Scientist: Our nanobody covers a mostly helical surface, with aromatic and charged patches, on an AraC family transcriptional regulator from Pseudomonas sp. v388.

The target sequence is MMNSITRPLSISQVAQGCSLSRSHFSRAFKKNTGYSPQDWFLHAKIERSKQLLESGMPITQVSLECGFADQSHFTRTFTRKTGQSPMAWRRAQIRD

The starting nanobody is QVQLQESGGGLVQAGGSLRLSCAASGRTFSTALMGWFRQAPGKEREFVATVLWGIPFAVYADFVKGRFTLSRDNAKNMVYLQMNSLKPEDTAVYYCGAATFRNPNPFGGNPDYWGQGTQVTVSS

Co-folded model of the target and the binder:
Amino acid sequence: MMNSITRPLSISQVAQGCSLSRSHFSRAFKKNTGYSPQDWFLHAKIERSKQLLESGMPITQVSLECGFADQSHFTRTFTRKTGQSPMAWRRAQIRD
Amino acid sequence: QVQLQESGGGLVQAGGSLRLSCAASGRTFSTALMGWFRQAPGKEREFVATVLWGIPFAVYADFVKGRFTLSRDNAKNMVYLQMNSLKPEDTAVYYCGAATFRNPNPFGGNPDYWGQGTQVTVSS
């Protein structure tokens, strides 16, 4: 055994002081905001990615900084949420 | 890499107030949320309050009941917890925590970064 780090026992030992109940936080979040944490987090990633695109960051790097699995996943998700591809979004911002 | 440092803890009588501060440094632009957690002796660490990127208000645990106010100063990378009407039950080590946009589950109780903690003791 790689000395406990990889088993439930070792994870418990490492994170024992950090065992925040996920349902406790989610209940507080939903009570105060009316939305699931997951839906909000995806929205926040997309909004952050808009800022990074506007700053000129390469699209591959934007995808990584915002926690997407790869550029293809980022592009599909961004397009679904905004109606434009990341590249089209960037071009629209610099047209003026 | 984000480094977090808490301050402002101490001993206070019931009904009193304290203001906790959390200073963030490093890649602070990568944080999606920052917040406060607490752990009393013999208990699990529990959520207290958080601010979320792009949201103009804080989210609080139910037990706060308006007694605590979380605010931030983005220019200084600081998050503050004003604690009023303190009760002996609020005695705990208070931790600042932060999760980045790359965290696959930022709300799962395991932020990417923790501070060292600051002790708050409320005497009756």

Colleague: Numbering runs sequentially along each chain, with no antibody scheme. All structures and outcomes here are computed predictions, untested by experiment.

Scientist: What does the first candidate, F29Y/L52E, do to the nanobody?

Colleague: In CDR1, F29 grazes target R48 and E65; in CDR2, L52 packs on target F29 and W40. The candidate ranks worse than the start. The pose shifts, and Y29 reaches target L52 and M57, but E52 keeps only target W40. A carboxylate probably suits that aromatic patch poorly.

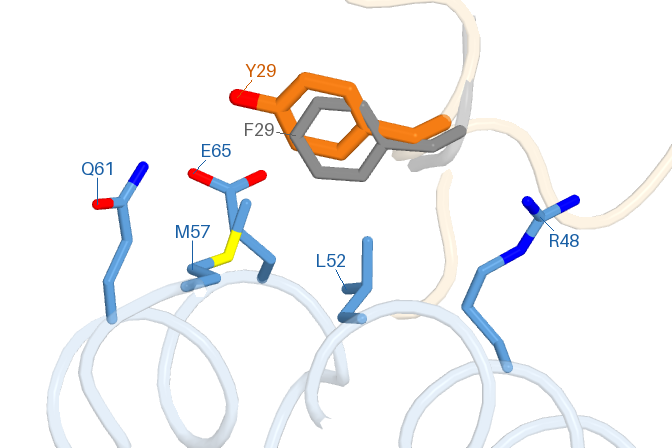
F29Y near target R48, L52, M57 and E65, with the old side chain gray, the new orange and the target blue, as in all close-ups. These views use one predicted model apiece and draw its polar contacts as dashes; the description keeps to bonds found in a majority of the models.

Scientist: And F57I/P106D?

Colleague: F57 in CDR2 rests on target T33, and P106 in CDR3 on target F41. This is predicted to bind far worse. No reliable pose emerges, so contacts cannot explain why.

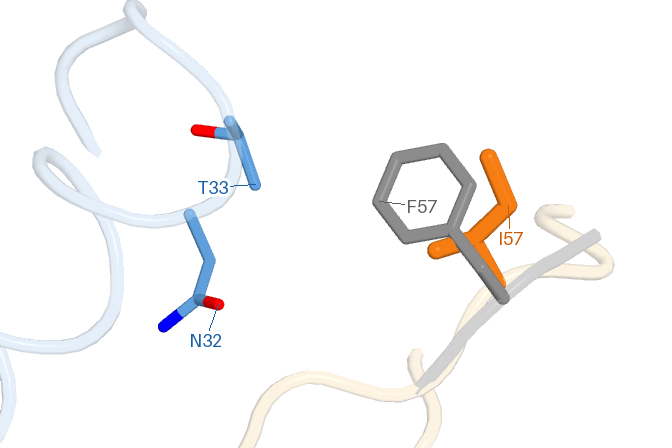
F57I overlaid on the earlier pose, beside target N32 and T33.

Scientist: What about R102P/P106W, both in CDR3?

Colleague: R102 skims target L64, E65 and G67, while P106 meets target F41. The pair scores far below the start, again with an uncertain pose. Moving a proline might reshape the loop.

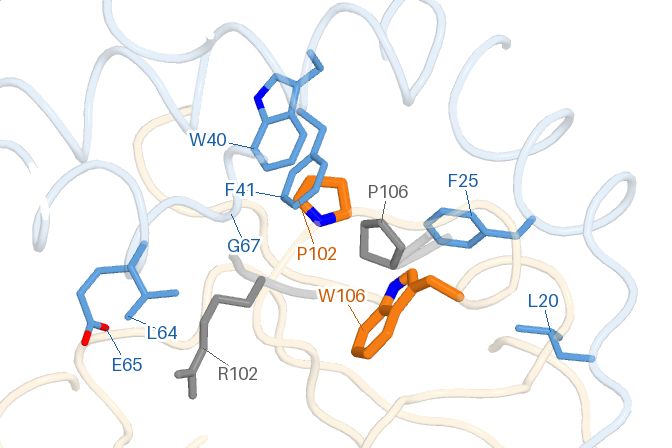
R102P/P106W overlaid on the earlier pose, near target W40, F41, L64 and E65.

Scientist: How does W53Y/I55L fare?

Colleague: In CDR2, W53 lies against target A44, E47, R48 and Q51, and I55 against target W40. The candidate is predicted to bind better and becomes the incumbent. In a shifted pose, Y53 hydrogen-bonds to target Q51 and, through its backbone, to target W40. L55 adds target T33 and Y35. Either mutation could be responsible.

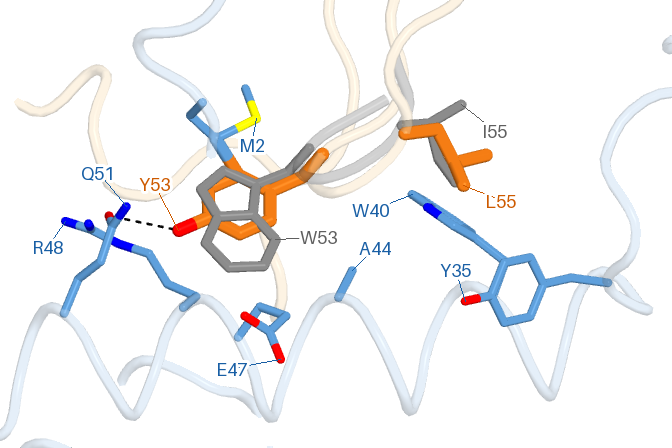
W53Y/I55L beside target Y35, W40, A44, E47, R48 and Q51.

Scientist: Suppose we add F29Y/F57A?

Colleague: The nanobody's F29 now touches target L52, its backbone bonding to target R48; F57 sits on target T33. This scores above the incumbent, and both mutations stay. Y29 keeps the bond and packs on target R48, L52, M57 and E65, while nanobody L33 gains target W40. A57 makes little contact, so that ring seems dispensable. F29Y's success here points toward L52E as the earlier problem, though the backgrounds differ.

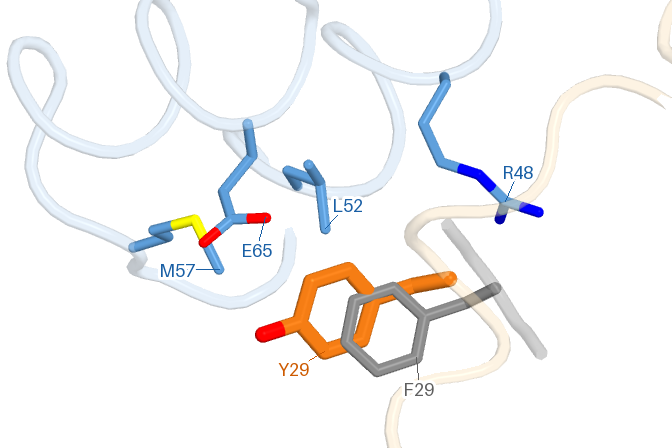
F29Y among target R48, L52, M57 and E65.

Scientist: What happens with V59Y/F101L?

Colleague: V59 in CDR2 touches target I11, and F101 in CDR3 packs on target A44, K45, R48 and C66. The prediction is weaker binding. The pose moves, putting Y59 on target L9, F29 and T33, while L101 keeps the same partners. Leucine may fill that site less well, but the contacts give no clear cause.

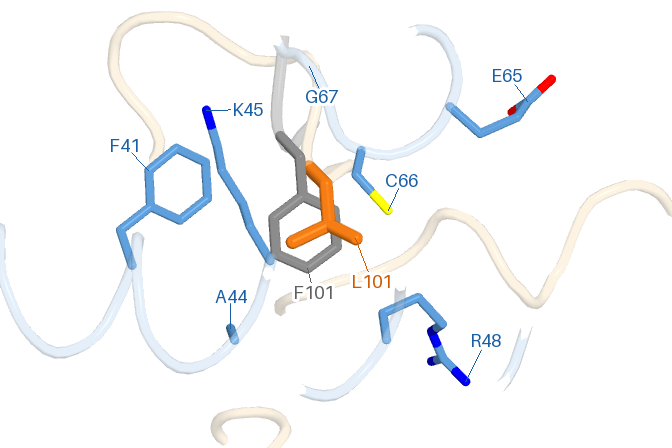
F101L beside target A44, K45, R48 and C66.

Scientist: And L55G/P56K, in CDR2?

Colleague: L55 covers target Y35 and W40; P56 brushes target R7. This ranks far worse. Neither replacement holds a contact, and as the pose shifts, nanobody Y53 loses target E47 and its bond to target W40. Hydrophobic packing at 55 may steady the whole loop.

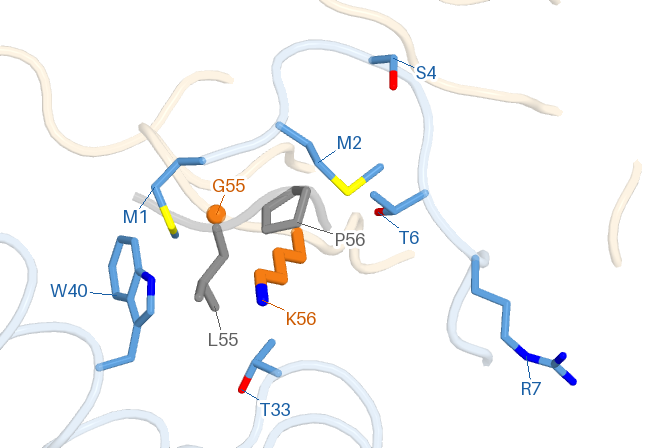
L55G/P56K near target R7, T33 and W40.

Scientist: How about L55N/A58T/G109T?

Colleague: L55 has those same aromatic partners, A58 bonds backbone to backbone with target R7, and G109 in CDR3 has no stable partner. The trio is predicted to be harmful. The pose shifts, N55 and T109 make no lasting contact, and T58 loses the backbone bond. Nanobody Y53 suffers the same losses as before. Polar asparagine is probably a poor substitute against aromatic rings.

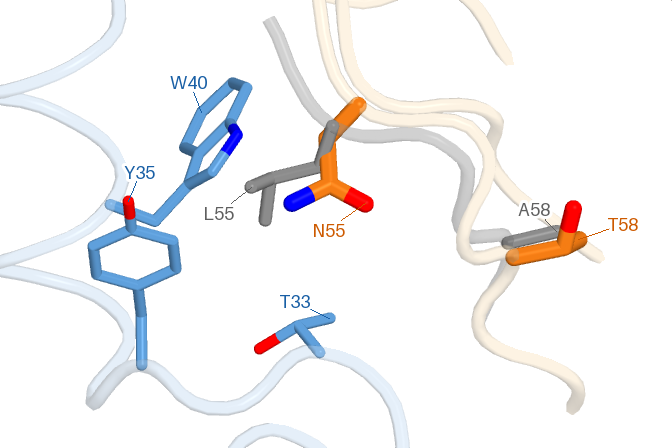
L55N/A58T near target T33, Y35 and W40.

Scientist: What of T31I/L55I/G109N?

Colleague: T31 in CDR1 only grazes target R48, L55 lies on target Y35 and W40, and G109 is free. This is predicted to bind more tightly, so all three carry forward. I55, the original residue, packs on target T33, Y35 and W40, while I31 and N109 make only glancing contacts. Isoleucine's fit is a plausible reason, but no mutation is isolated.

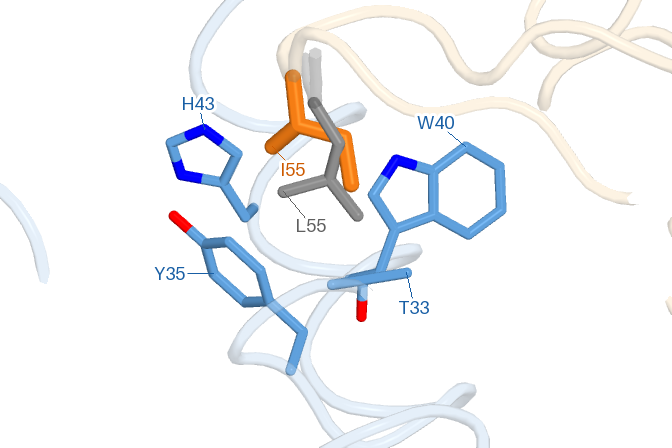
L55I against target T33, Y35, W40 and H43.

Scientist: Where does Y53M/N103R/G108L land?

Colleague: Y53 packs on target A44, E47 and R48 and bonds to target W40 and Q51. In CDR3, N103 skims target F41 and G108 has no steady partner. It lands below the incumbent in the ranking. M53 retains only the backbone bond to target W40. The shifted pose gives nanobody R102 a salt bridge to target E65, apparently too little to replace the ring's packing.

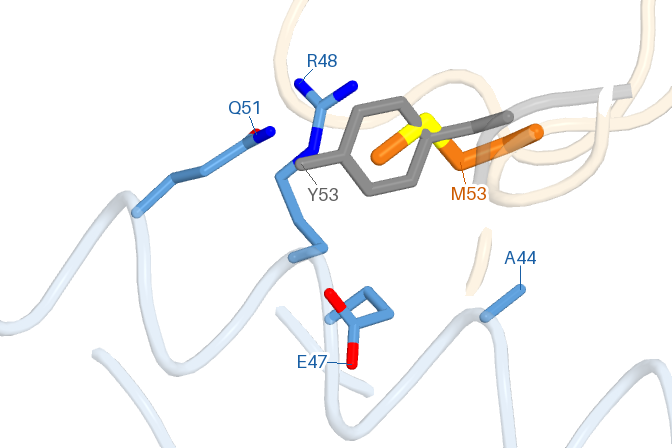
Y53M near target A44, E47, R48 and Q51.

Scientist: And T28W/A32W/I55Y?

Colleague: In CDR1, T28 lightly touches target R48, and A32 target W40 and F41; I55 spans target T33, Y35 and W40. Predicted binding is much weaker. The nanobody takes a different pose, with W32 on target F41 and Y55 bonding to target N32's backbone but missing target Y35. Three larger aromatics may be too bulky for the previous fit.

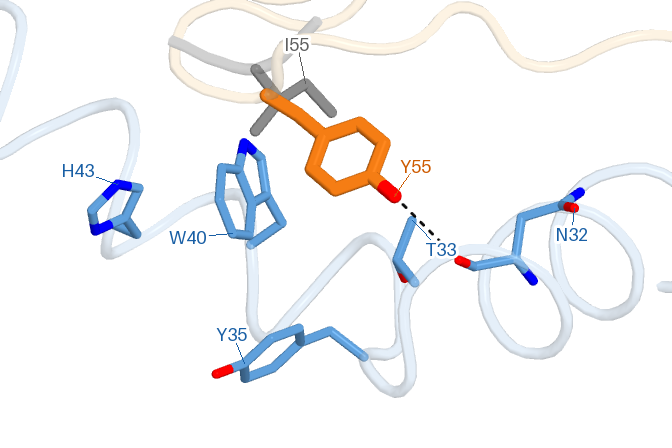
I55Y near target N32, T33, Y35 and W40.

Scientist: What does S30P/Y53F do?

Colleague: S30 in CDR1 brushes target E65, and Y53 has its packing and both bonds. The pair scores far below the incumbent. F53 still packs but lacks the hydroxyl to bond with target Q51. P30 meets target R48 in a shifted pose, while nanobody Y29 loses that residue and nanobody R27 loses its salt bridge to target E65. Proline may distort CDR1, so the hydroxyl cannot take all the blame.

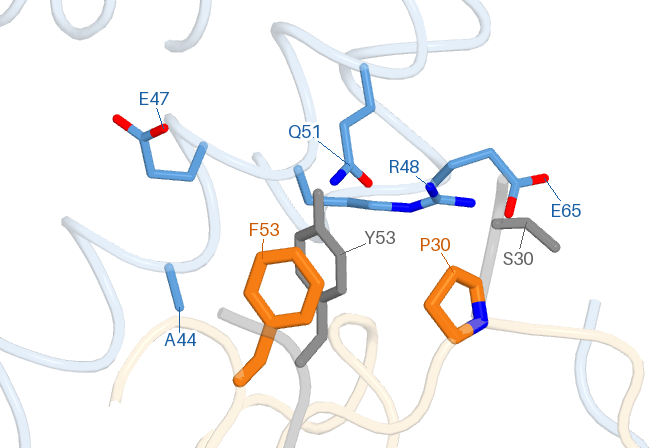
S30P/Y53F near target R48, Q51 and E65.

Scientist: How does L52E/G54I compare?

Colleague: Nanobody L52 packs on target F29 and W40, and G54's backbone bonds to target H43. This is predicted to bind worse. E52 again loses target F29. I54 packs on target E47 and R48 in place of that bond, and nanobody Y53 slips off target A44 and W40 as the pose shifts. A side chain at 54 may crowd the loop.

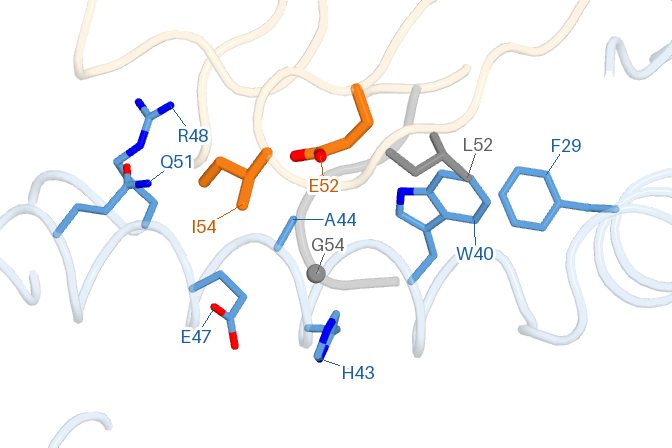
L52E/G54I near target F29, W40, H43, E47 and R48.

Scientist: And R102F/P106W?

Colleague: R102 now packs on target L64 and E65, and P106 on target F41. The candidate ranks much worse. With the pose shifted, F102 touches target E65 and G67, and W106 spreads over target F29, W40 and F41. Nanobody F107 loses target W40, suggesting that tryptophan displaces a useful neighbor.

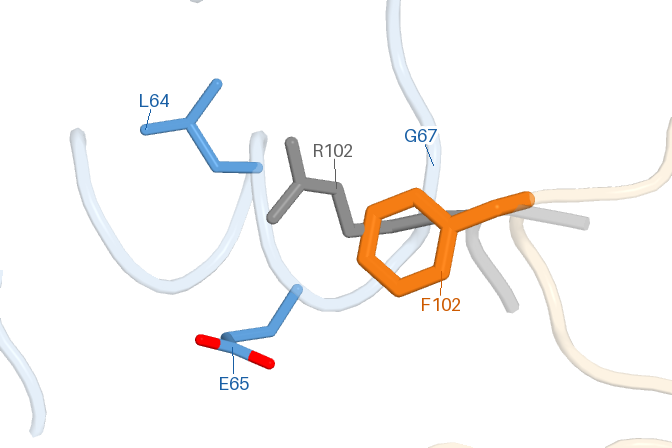
R102F beside target L64, E65 and G67.

Scientist: What about I55A/P106L/N109D?

Colleague: I55 covers target T33, Y35 and W40, P106 meets target F41, and N109 grazes target R7. This is predicted to bind far more weakly. In a different pose, A55 reaches only target W40, and L106 and D109 hold nothing steadily. Alanine is probably too short, and proline's rigidity may matter more than hydrophobicity.

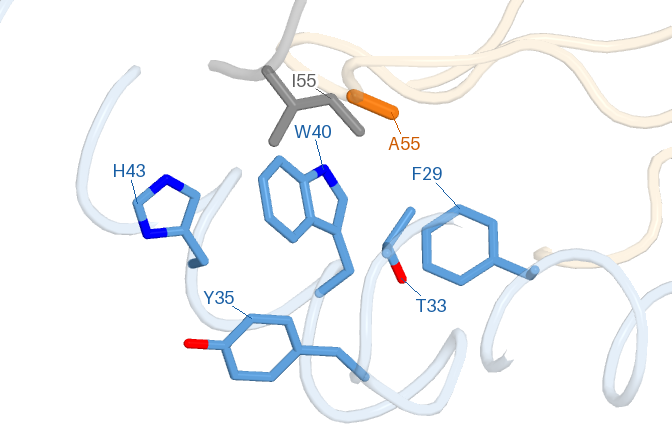
I55A near target T33, Y35 and W40.

Scientist: And L52I/F107Y?

Colleague: Nanobody L52 and CDR3's F107 both pack on target F29 and W40, with F107 also on target P37. The pair ranks far below the incumbent. The pose shifts, both replacements keep only target W40, and nanobody G54 loses its bond to target H43. This patch seems sensitive even to altered branching or an added hydroxyl.

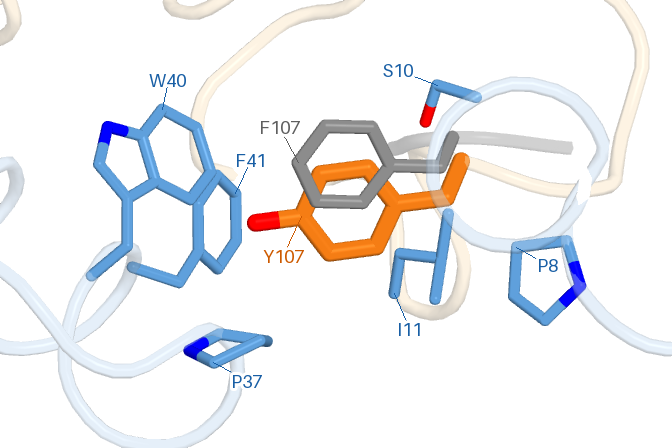
F107Y near target P37, W40 and F41.

Scientist: Which design comes out best overall?

Colleague: The incumbent carrying F29Y/T31I/W53Y/F57A/G109N, with isoleucine restored at 55. It ranks far better than the start, with a confidently predicted interface.

Its sequence is QVQLQESGGGLVQAGGSLRLSCAASGRTYSIALMGWFRQAPGKEREFVATVLYGIPAAVYADFVKGRFTLSRDNAKNMVYLQMNSLKPEDTAVYYCGAATFRNPNPFGNNPDYWGQGTQVTVSS

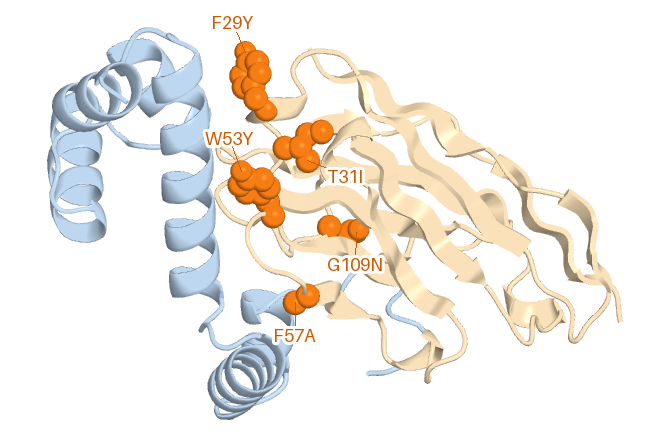
The final complex, with the target pale blue, the nanobody pale orange and side chains that differ from the start as orange spheres.

Scientist: So what does this target want from a binder?

Colleague: The predictions favor close hydrophobic packing around target W40, from nanobody L52, F107 and an isoleucine or leucine at 55, with P106 against target F41. Around target R48, they favor rings at nanobody positions 29, 53 and 101, with Y53 also bonding to target Q51. Nanobody R27 pairs with target E65, and G54's backbone with target H43, while position 57 can be small.

They disfavor charge at nanobody 52, tiny, polar or aromatic residues at 55, and replacing P106 or Y53. Because mutations always come in groups here, each preference is an inference.